The target was Sesquipedalian from Anaeramoeba flamelloides, possibly a single domain of the protein: MSQQTKTKTKNETKTKEGYLFRKKVIGWKKNYFCLNGVNLTFYESRENKKLLGTIDISEAHMLPETDEKNSKHSFILTLHLPGGKSIKVSTDTQFNRDLWMKHIEENQEQTSEEN

The starting design was a 65-residue minibinder: SEEAAVARMARKRLRRLARFGYLTAEQKLYIARRKLGRLARRHPSAARYLEEIFEEFRRYVEAQQ

The predicted pose of the binder on its target:
């Protein structure tokens, strides 16, 4: 059996942090989101790191949507999770919504290719 | 082969997507196209297999409508 050198080329996943509006029963609440690997964690705010939830994005499927009737929350991204659960977030620019989508997709692919 | 491994990964991902019963066929096809497109860009040699896999998936989800 040939010798195998374990090369640890980790840290290819990206991190991304920033505010997103999170859909509530009524309206939207601005919360601080942190993507690290496959964990998307969100807090009350950057200054108040009260943990509100953590999402395993490895099992999520994303659908973007644009609501032209809502200027502050026009660019929507829904993360669909197993069991019929979902979280909906929004931004006021398409660029920011798409950038979050891109980073999440990149991390999904990196984790899946490493299995 | 490398292409065969990529194809197995793609089929596995699409089987997981298929289990999302509350998503419409259109939504699943959108998601599948993005997933396989990104995979094909990272693994160009597998692009033909991935196109075949997408068409199989499309026929499956459209038959479920």
């Amino acid at each position: 059996m040939s010798q195998q050198t374990k090369t640890k080329t980790k840290n290819e996943t990206k991190t991304k942090e920033g505010y997103l509006f999170r859909k509530k029963v009524i309206g939207w609440k601005k919360n601080y989101f942190c993507l690290n690997g496959v964990n998307l964690t969100f807090y009350e705010s950057r200054e108040n790191k009260k943990l509100l939830g953590t999402i395993d994005i490895s099992e999520a499927h994303m659908l973007p949507e644009t609501d032209e009737k809502n200027s502050k929350h026009s660019f929507i991204l829904t993360l669909h999770l197993p069991g019929g659960k979902s979280i909906k977030v929004s931004t006021d620019t398409q660029f920011n919504r798409d950038l979050w989508m891109k980073h999440i997709e990149e991390n999904q692919e990196q984790t899946s290719e490493e299995n | 082969s490398e292409e065969a491994a990529v194809a197995r990964m793609a089929r596995k991902r699409l089987r997981r997507l298929a289990r999302f019963g509350y998503l419409t066929a259109e939504q699943k096809l959108y998601i599948a196209r993005r997933k396989l497109g990104r995979l094909a860009r990272r693994h160009p040699s597998a692009a033909r297999y991935l196109e075949e896999i997408f068409e199989e998936f499309r026929r499956y989800v459209e038959a479920q409508q």

The site had two kinds of surface. The target's strands offered rings and nonpolar groups at H61, L63, P64, H80, L81 and P82, while a helical stretch presented M101 and the acidic E105, E109 and E113. The binder met them with its first two helices and the loop in between. All structures and binding verdicts here were computed rather than measured. Each mutant was built on and compared with the reference, meaning the best design up to that point.

The first mutant was Y22E/I31F. In the binder's loop, Y22 lay against target H80 and G84 and hydrogen-bonded to the backbone of L81, while I31 in helix 2 rested on target H61 and L63. Predicted binding fell sharply. The complex could not be modelled reliably, so there were no new contacts to read. A charge in the loop or a bulky ring at position 31 could have been responsible.

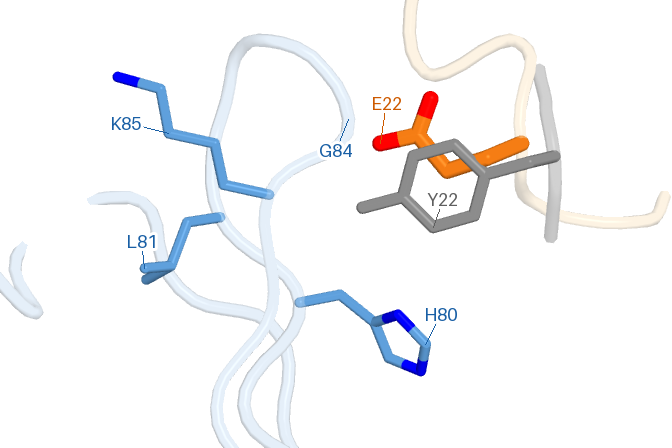
Y22E near target H80, L81, G84 and K85, with the old side chain in gray, the new one in orange and target residues in blue. Dashes in these pictures mark polar contacts in a single prediction; the text counts only contacts that most of the models share.

In K12E/F20I/R34K, K12 of helix 1 had only grazed target N115. The loop's F20 had nestled among target H61, H80, L81 and P82, and R34 of helix 2 had touched target M101 and formed a salt bridge with E105. The modelled variant looked like a much weaker binder. K34 kept the bridge, but E12 made no lasting contact, I20 just brushed H61, and binder R13 and L17 lost contacts too. The branched isoleucine probably could not replace a broad ring, though the other substitutions may have contributed.

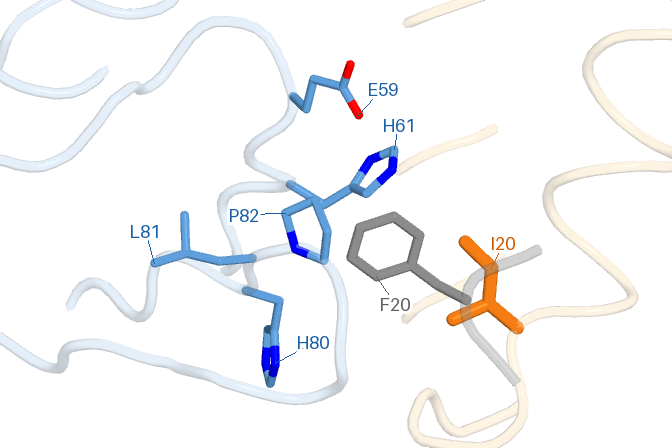
F20I beside target H61, H80, L81 and P82.

G21E/I31V changed a loop glycine that had no regular partner and shortened the isoleucine lying on target H61 and L63. The computed verdict was favorable, and this became the reference. E21 stayed clear of the target and V31 kept only H61. Binder Y22 traded H80 and its hydrogen bond for contact with target G83. A smaller residue at 31 may have let the surfaces settle differently, but the contacts offered no clear explanation.

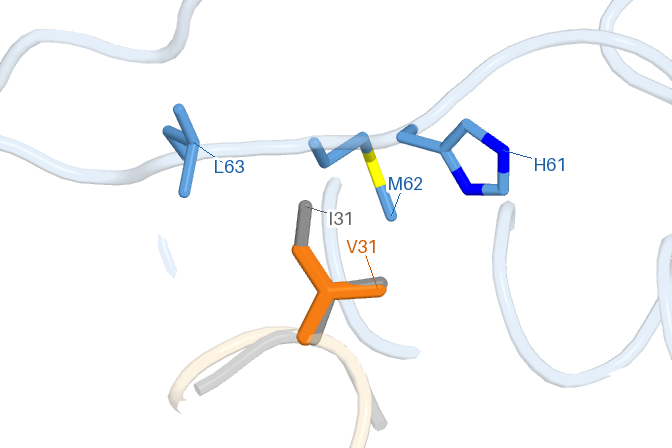
I31V beside target H61, M62 and L63.

Y22W/R34Q enlarged the loop ring, now resting on target G83 and G84, and replaced the arginine that reached target M101 and E105. With both installed, the binder was predicted to be far inferior. W22 touched the same glycines, whereas Q34 held on to nothing, and new contacts from binder V31, K35 and R42 did not compensate. Losing the charge opposite E105 was the likelier cause, since a neutral amide cannot form a salt bridge.

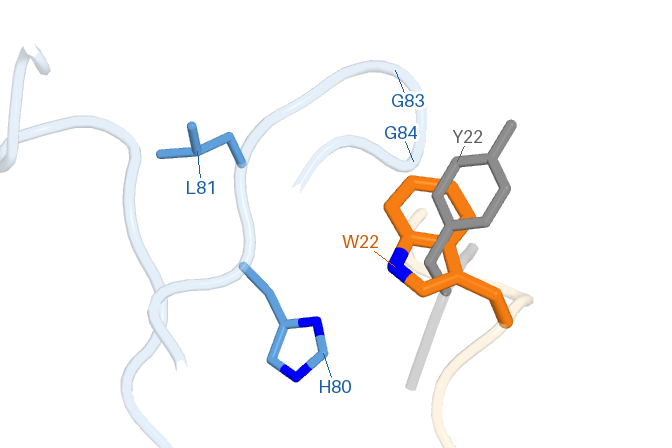
Y22W near target H80, L81, G83 and G84.

R13H/Y22L altered a helix 1 arginine that skimmed target E109 and S112, along with the tyrosine on target G83 and G84. Computed binding stayed about level, so the reference stood. H13 brushed S112 and L22 kept G84, while binder V31 and R34 gained contact with target L63 and E105, respectively. Neither original side chain seemed essential.

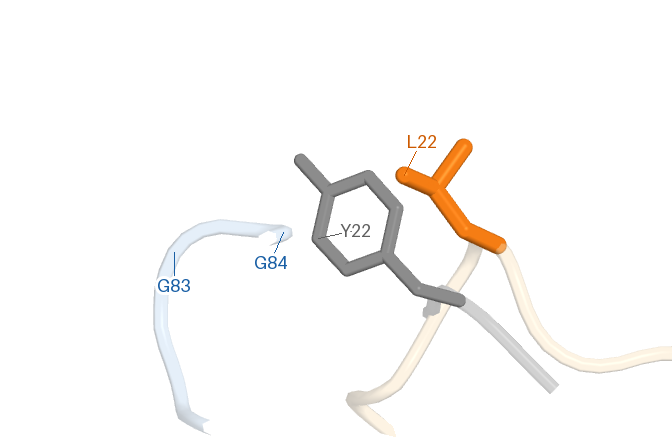
Y22L beside target G83 and G84.

R8S/Q27V/K35Y combined a helix 1 position lacking a steady partner with two in helix 2, where Q27 leaned on target L63 and K35 grazed target H61. Modelling suggested a large loss of affinity and gave no trustworthy placement for the binder. Valine is shorter than glutamine and less suited to a helix, and tyrosine might have crowded the interface, but the cause remained unresolved.

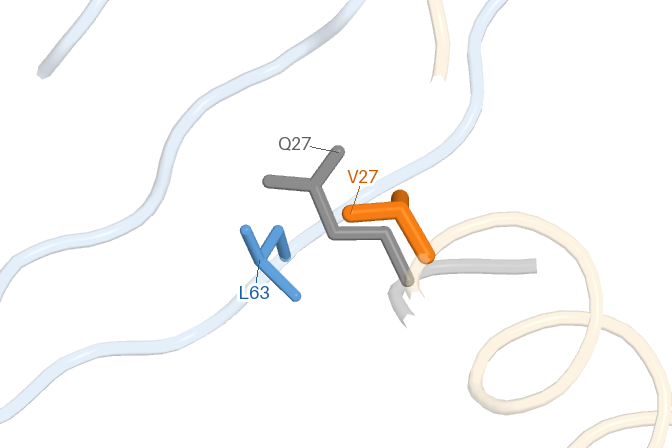
Q27V beside target L63.

Y22G, made alone, removed the side chain resting on target G83 and G84. Predicted binding went up, and the mutant became the reference. G22 made only a glancing contact with target H80, so the gain apparently did not come from added contact. Glycine permits backbone angles that other residues resist, and it may have let the loop sit more comfortably.

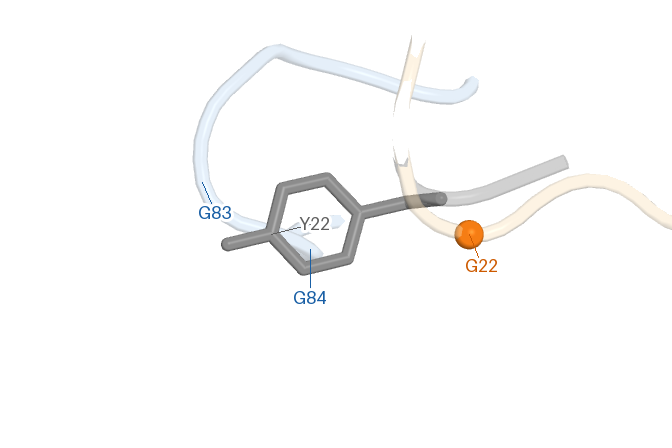
Y22G beside target G83 and G84.

In R42K/E55Q, R42 of helix 2 had formed a salt bridge with target E113, and E55 of helix 3 had been away from the interface. The variant seemed no different as a binder in the model and was not kept. K42 preserved the bridge and Q55 stayed uninvolved, suggesting that either positive side chain could serve opposite E113.

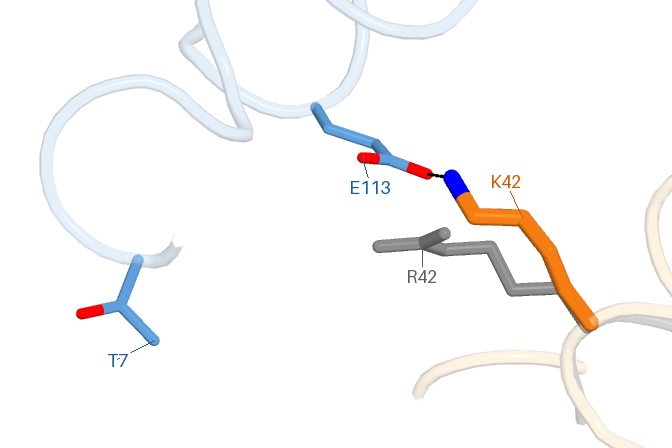
R42K with target T7 and E113.

M9R/R13F/E62L came next. Neither M9 in helix 1 nor E62 in helix 3 had a stable partner in the reference, and R13 only skimmed target S112 and E113. The prediction was favorable, and all three were carried forward. F13 settled against target H61, R9 grazed E113, and L62 remained out of contact. Binder R16 also gained a salt bridge to target E59, and R34 pressed against target E105. Extra nonpolar cover for the H61 ring was a plausible benefit, although no substitution could be credited alone.

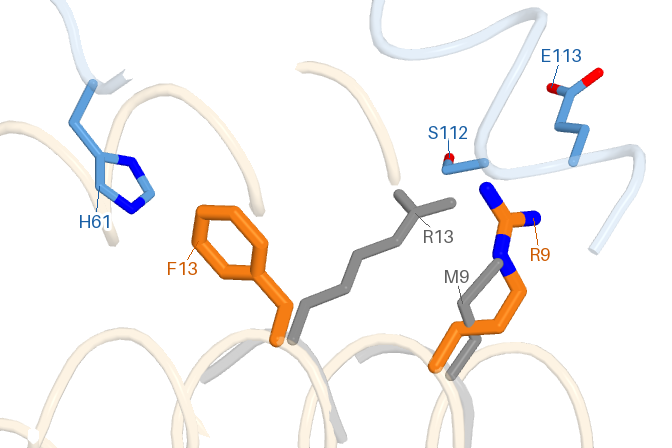
R13F and M9R near target H61, S112 and E113.

F13M/R38E replaced that new ring on target H61 and reversed the charge of R38 in helix 2, which lay along target E105 and E109 and formed salt bridges with both. The result was expected to be a much poorer binder. M13 lost hold of H61, E38 sat close to the like-charged E109, and the bridge from binder R16 to target E59 disappeared. Turning attraction into repulsion probably hurt, perhaps compounded by the missing ring.

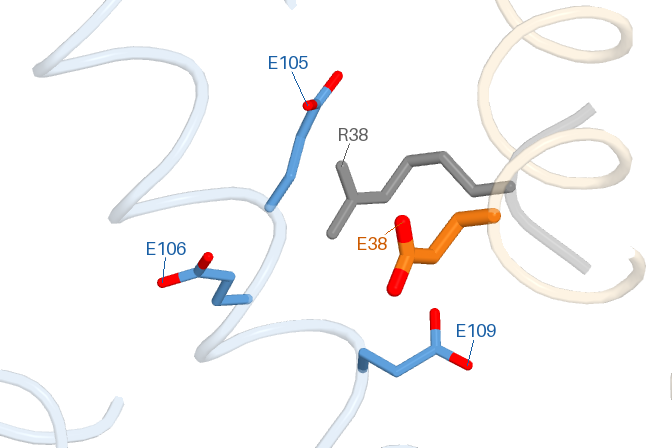
R38E facing target E105, E106 and E109.

G22N/V31P/R38H changed the glycine grazing target H80, the valine on target H61 and the arginine bridging to target E105 and E109. Computed binding dropped steeply. N22 brushed target G84, P31 only skimmed H61 and L63, H38 had no lasting partner, and binder L23 came away from H61. Histidine is short and mostly uncharged, and proline disrupts a helix's backbone hydrogen bonds, so there was more than one likely culprit.

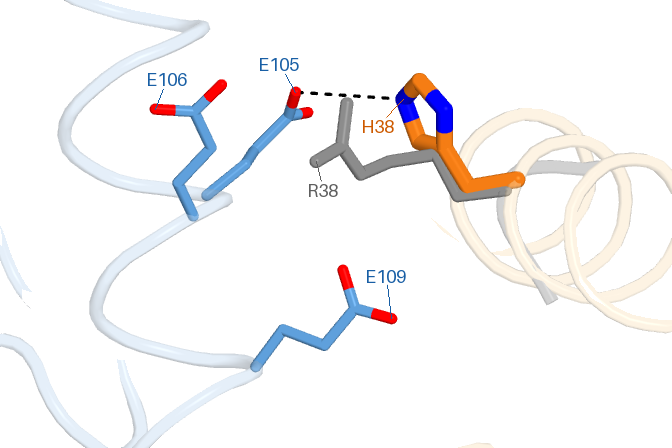
R38H facing target E105, E106 and E109.

R34L changed only the arginine that lay against target M101 and E105 and paired with the latter's charge. Modelling suggested that the binder lost a great deal of affinity. L34 touched target P64 instead. Binder L23 and V31 left target H61 and R38 loosened against E109, despite new polar contacts from binder R9, K12 and Y30. Arginine's combination of reach and charge apparently helped hold the wider interface in place. That would also fit the glutamine result, and possibly the lysine one, where the bridge survived but the M101 contact did not.

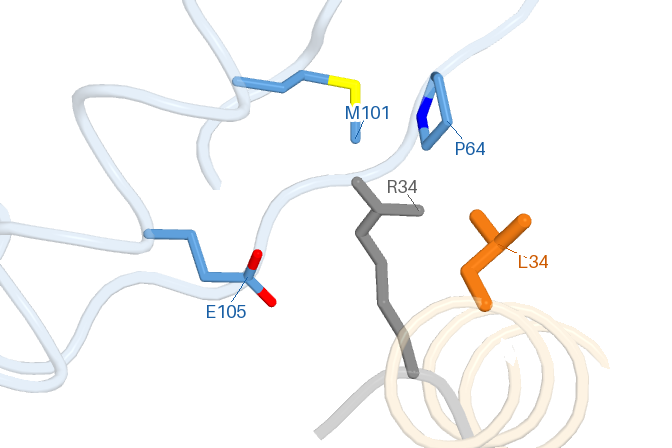
R34L near target P64, M101 and E105.

E21G restored the original loop glycine in place of a glutamate that just reached target G84. Predicted binding stayed put, as did the reference. G21 had no regular partner, and the bridge from binder R16 to target E59 was lost without evident cost. This hinted that V31 had mattered more than E21 in their earlier joint gain, though the surrounding sequence had since changed.

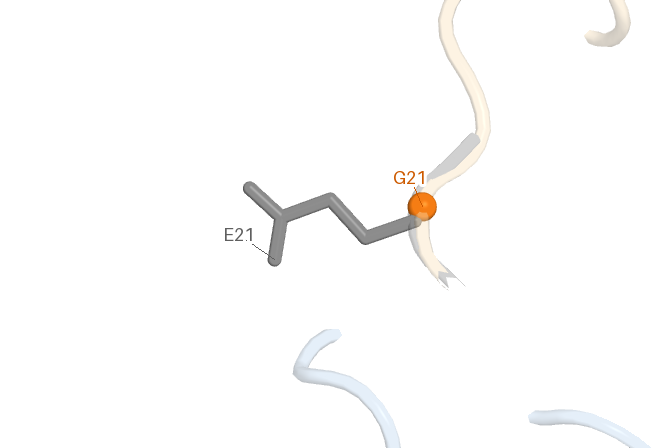
E21G, with no target residue close enough to be drawn.

F20Y/E21G/Q27K repeated that reversion, added a hydroxyl to the ring among target H61, H80, L81 and P82, and replaced the glutamine on target L63. The modelled variant appeared to bind far more weakly. Y20 kept both histidines and hydrogen-bonded to the L81 backbone, but no longer lay snugly against L81 and P82. K27 still touched L63, while binder L23 lost H61. Since E21G alone had been neutral, suspicion fell on a hydroxyl displacing the ring or on the new charge beside a leucine.

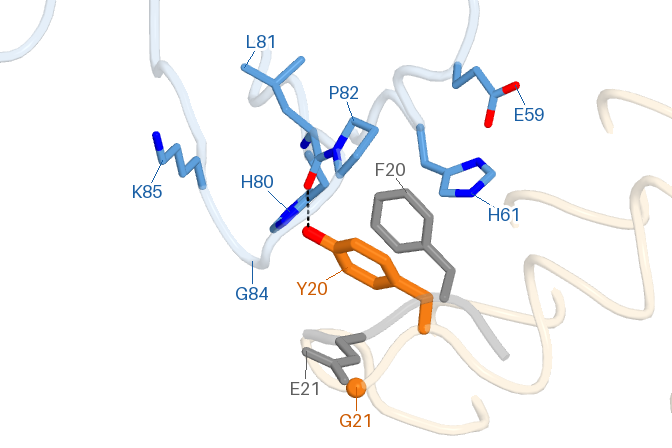
F20Y and E21G near target H61, H80, L81, P82 and G84.

In R9Y/L17Q/V31Y, R9 had grazed target E113, while L17 of helix 1 and V31 had both rested on target H61. The computed call was strongly unfavorable, and no dependable complex emerged. Making position 17 polar and position 31 bulky could have spoiled the fit around H61. The earlier mutant with an aromatic at 31 had fared similarly, but it too carried another change.

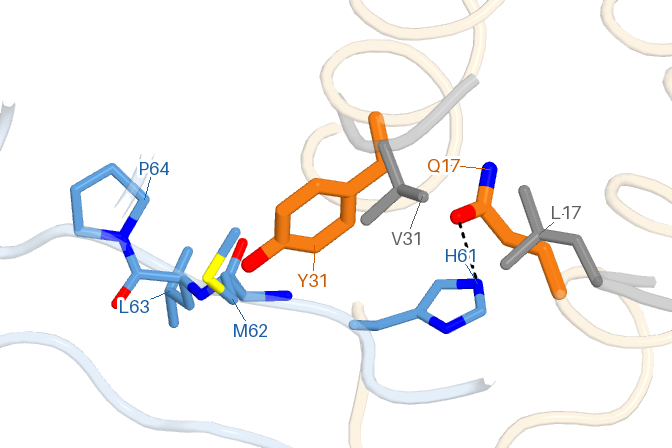
V31Y and L17Q near target H61, M62, L63 and P64.

F20H, on its own, exchanged the ring sitting among target H61, H80, L81 and P82 for a smaller, polar one. With it installed, the binder was predicted to be markedly inferior. H20 kept H61 and hydrogen-bonded to the L81 backbone, but gave up the rest of the close fit. As with tyrosine, a hydrogen bond seemed a poor trade for phenylalanine's nonpolar coverage.

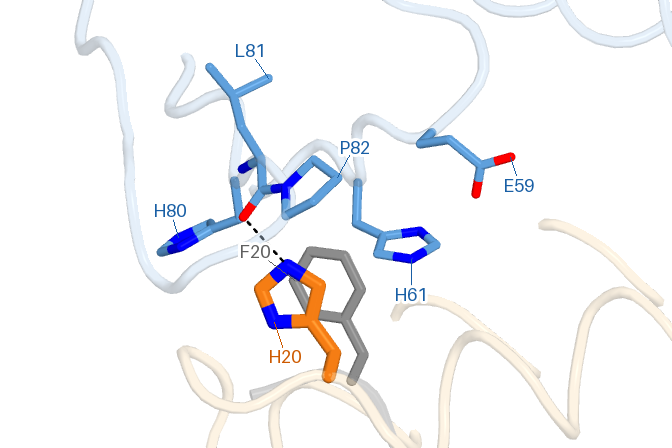
F20H beside target H61, H80, L81 and P82.

F20M/V31M/R42G replaced the same phenylalanine, the valine on target H61, and the arginine that by now bridged to both target E109 and E113. Expected binding went far down. M20 reached H61 and H80 but not L81 or P82, M31 kept H61, and G42 lost the bridges. Binder L23, R34 and R38 also shed contacts. Both the strand-facing and acid-facing parts of the interface had seemingly loosened, so the blame could not be assigned to one substitution.

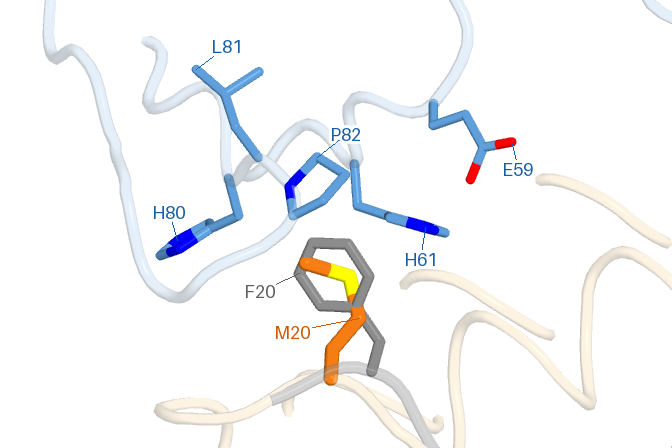
F20M beside target H61, H80, L81 and P82.

K35S shortened a helix 2 lysine that only brushed target E109. Modelling suggested that the binder retained roughly the same affinity, and the reference was unchanged. S35 made no lasting contact. Merely being near the acidic stretch apparently did not make a positive charge valuable.

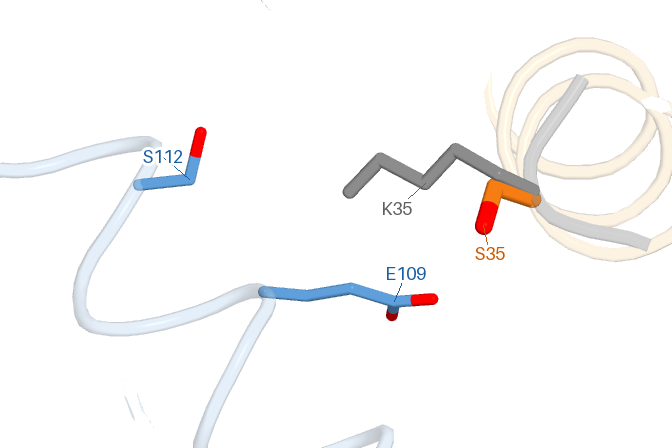
K35S near target E109 and S112.

The best design overall carried M9R/R13F/G21E/Y22G/I31V/E62L. It had a confidently modelled interface and was predicted to bind far better than the start: SEEAAVARRARKFLRRLARFEGLTAEQKLYVARRKLGRLARRHPSAARYLEEIFEEFRRYVLAQQ

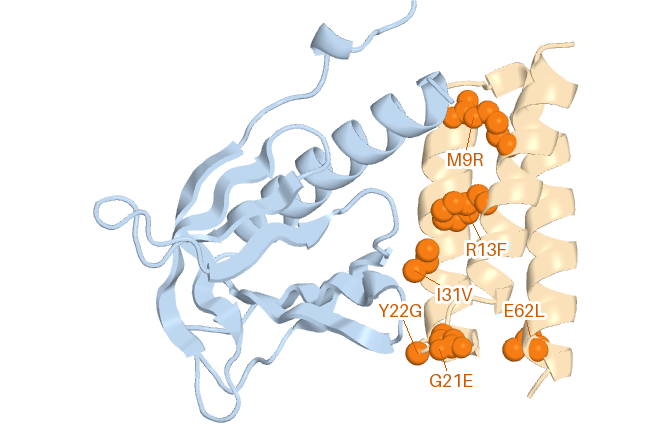
The whole final complex, with the target in pale blue, the binder in pale orange and the side chains that differ from the start as orange spheres.

On the target's strands, the predictions favored close nonpolar cover. Binder F20 was central, spanning target H61, H80, L81 and P82 as none of its replacements did. Binder F13, L17, L23 and V31 surrounded H61, while Q27 and Y30 covered target L63. Small side chains suited two positions: glycine at 22 and, less certainly, valine at 31.

Along the target's acidic helical stretch, the predictions favored long, positive side chains: binder R34 against E105, R38 between E105 and E109, and arginine or lysine at 42 facing E113. The evidence was firmest for R34, since R38 and R42 were only changed alongside other residues. Binder E21, K35 and the R16 bridge to target E59 looked dispensable. The changes to avoid, on these predictions, were a polar or less ring-like residue at 20 and loss of the arginine at 34, and probably also an acidic or short residue at 38 and an aromatic or proline at 31.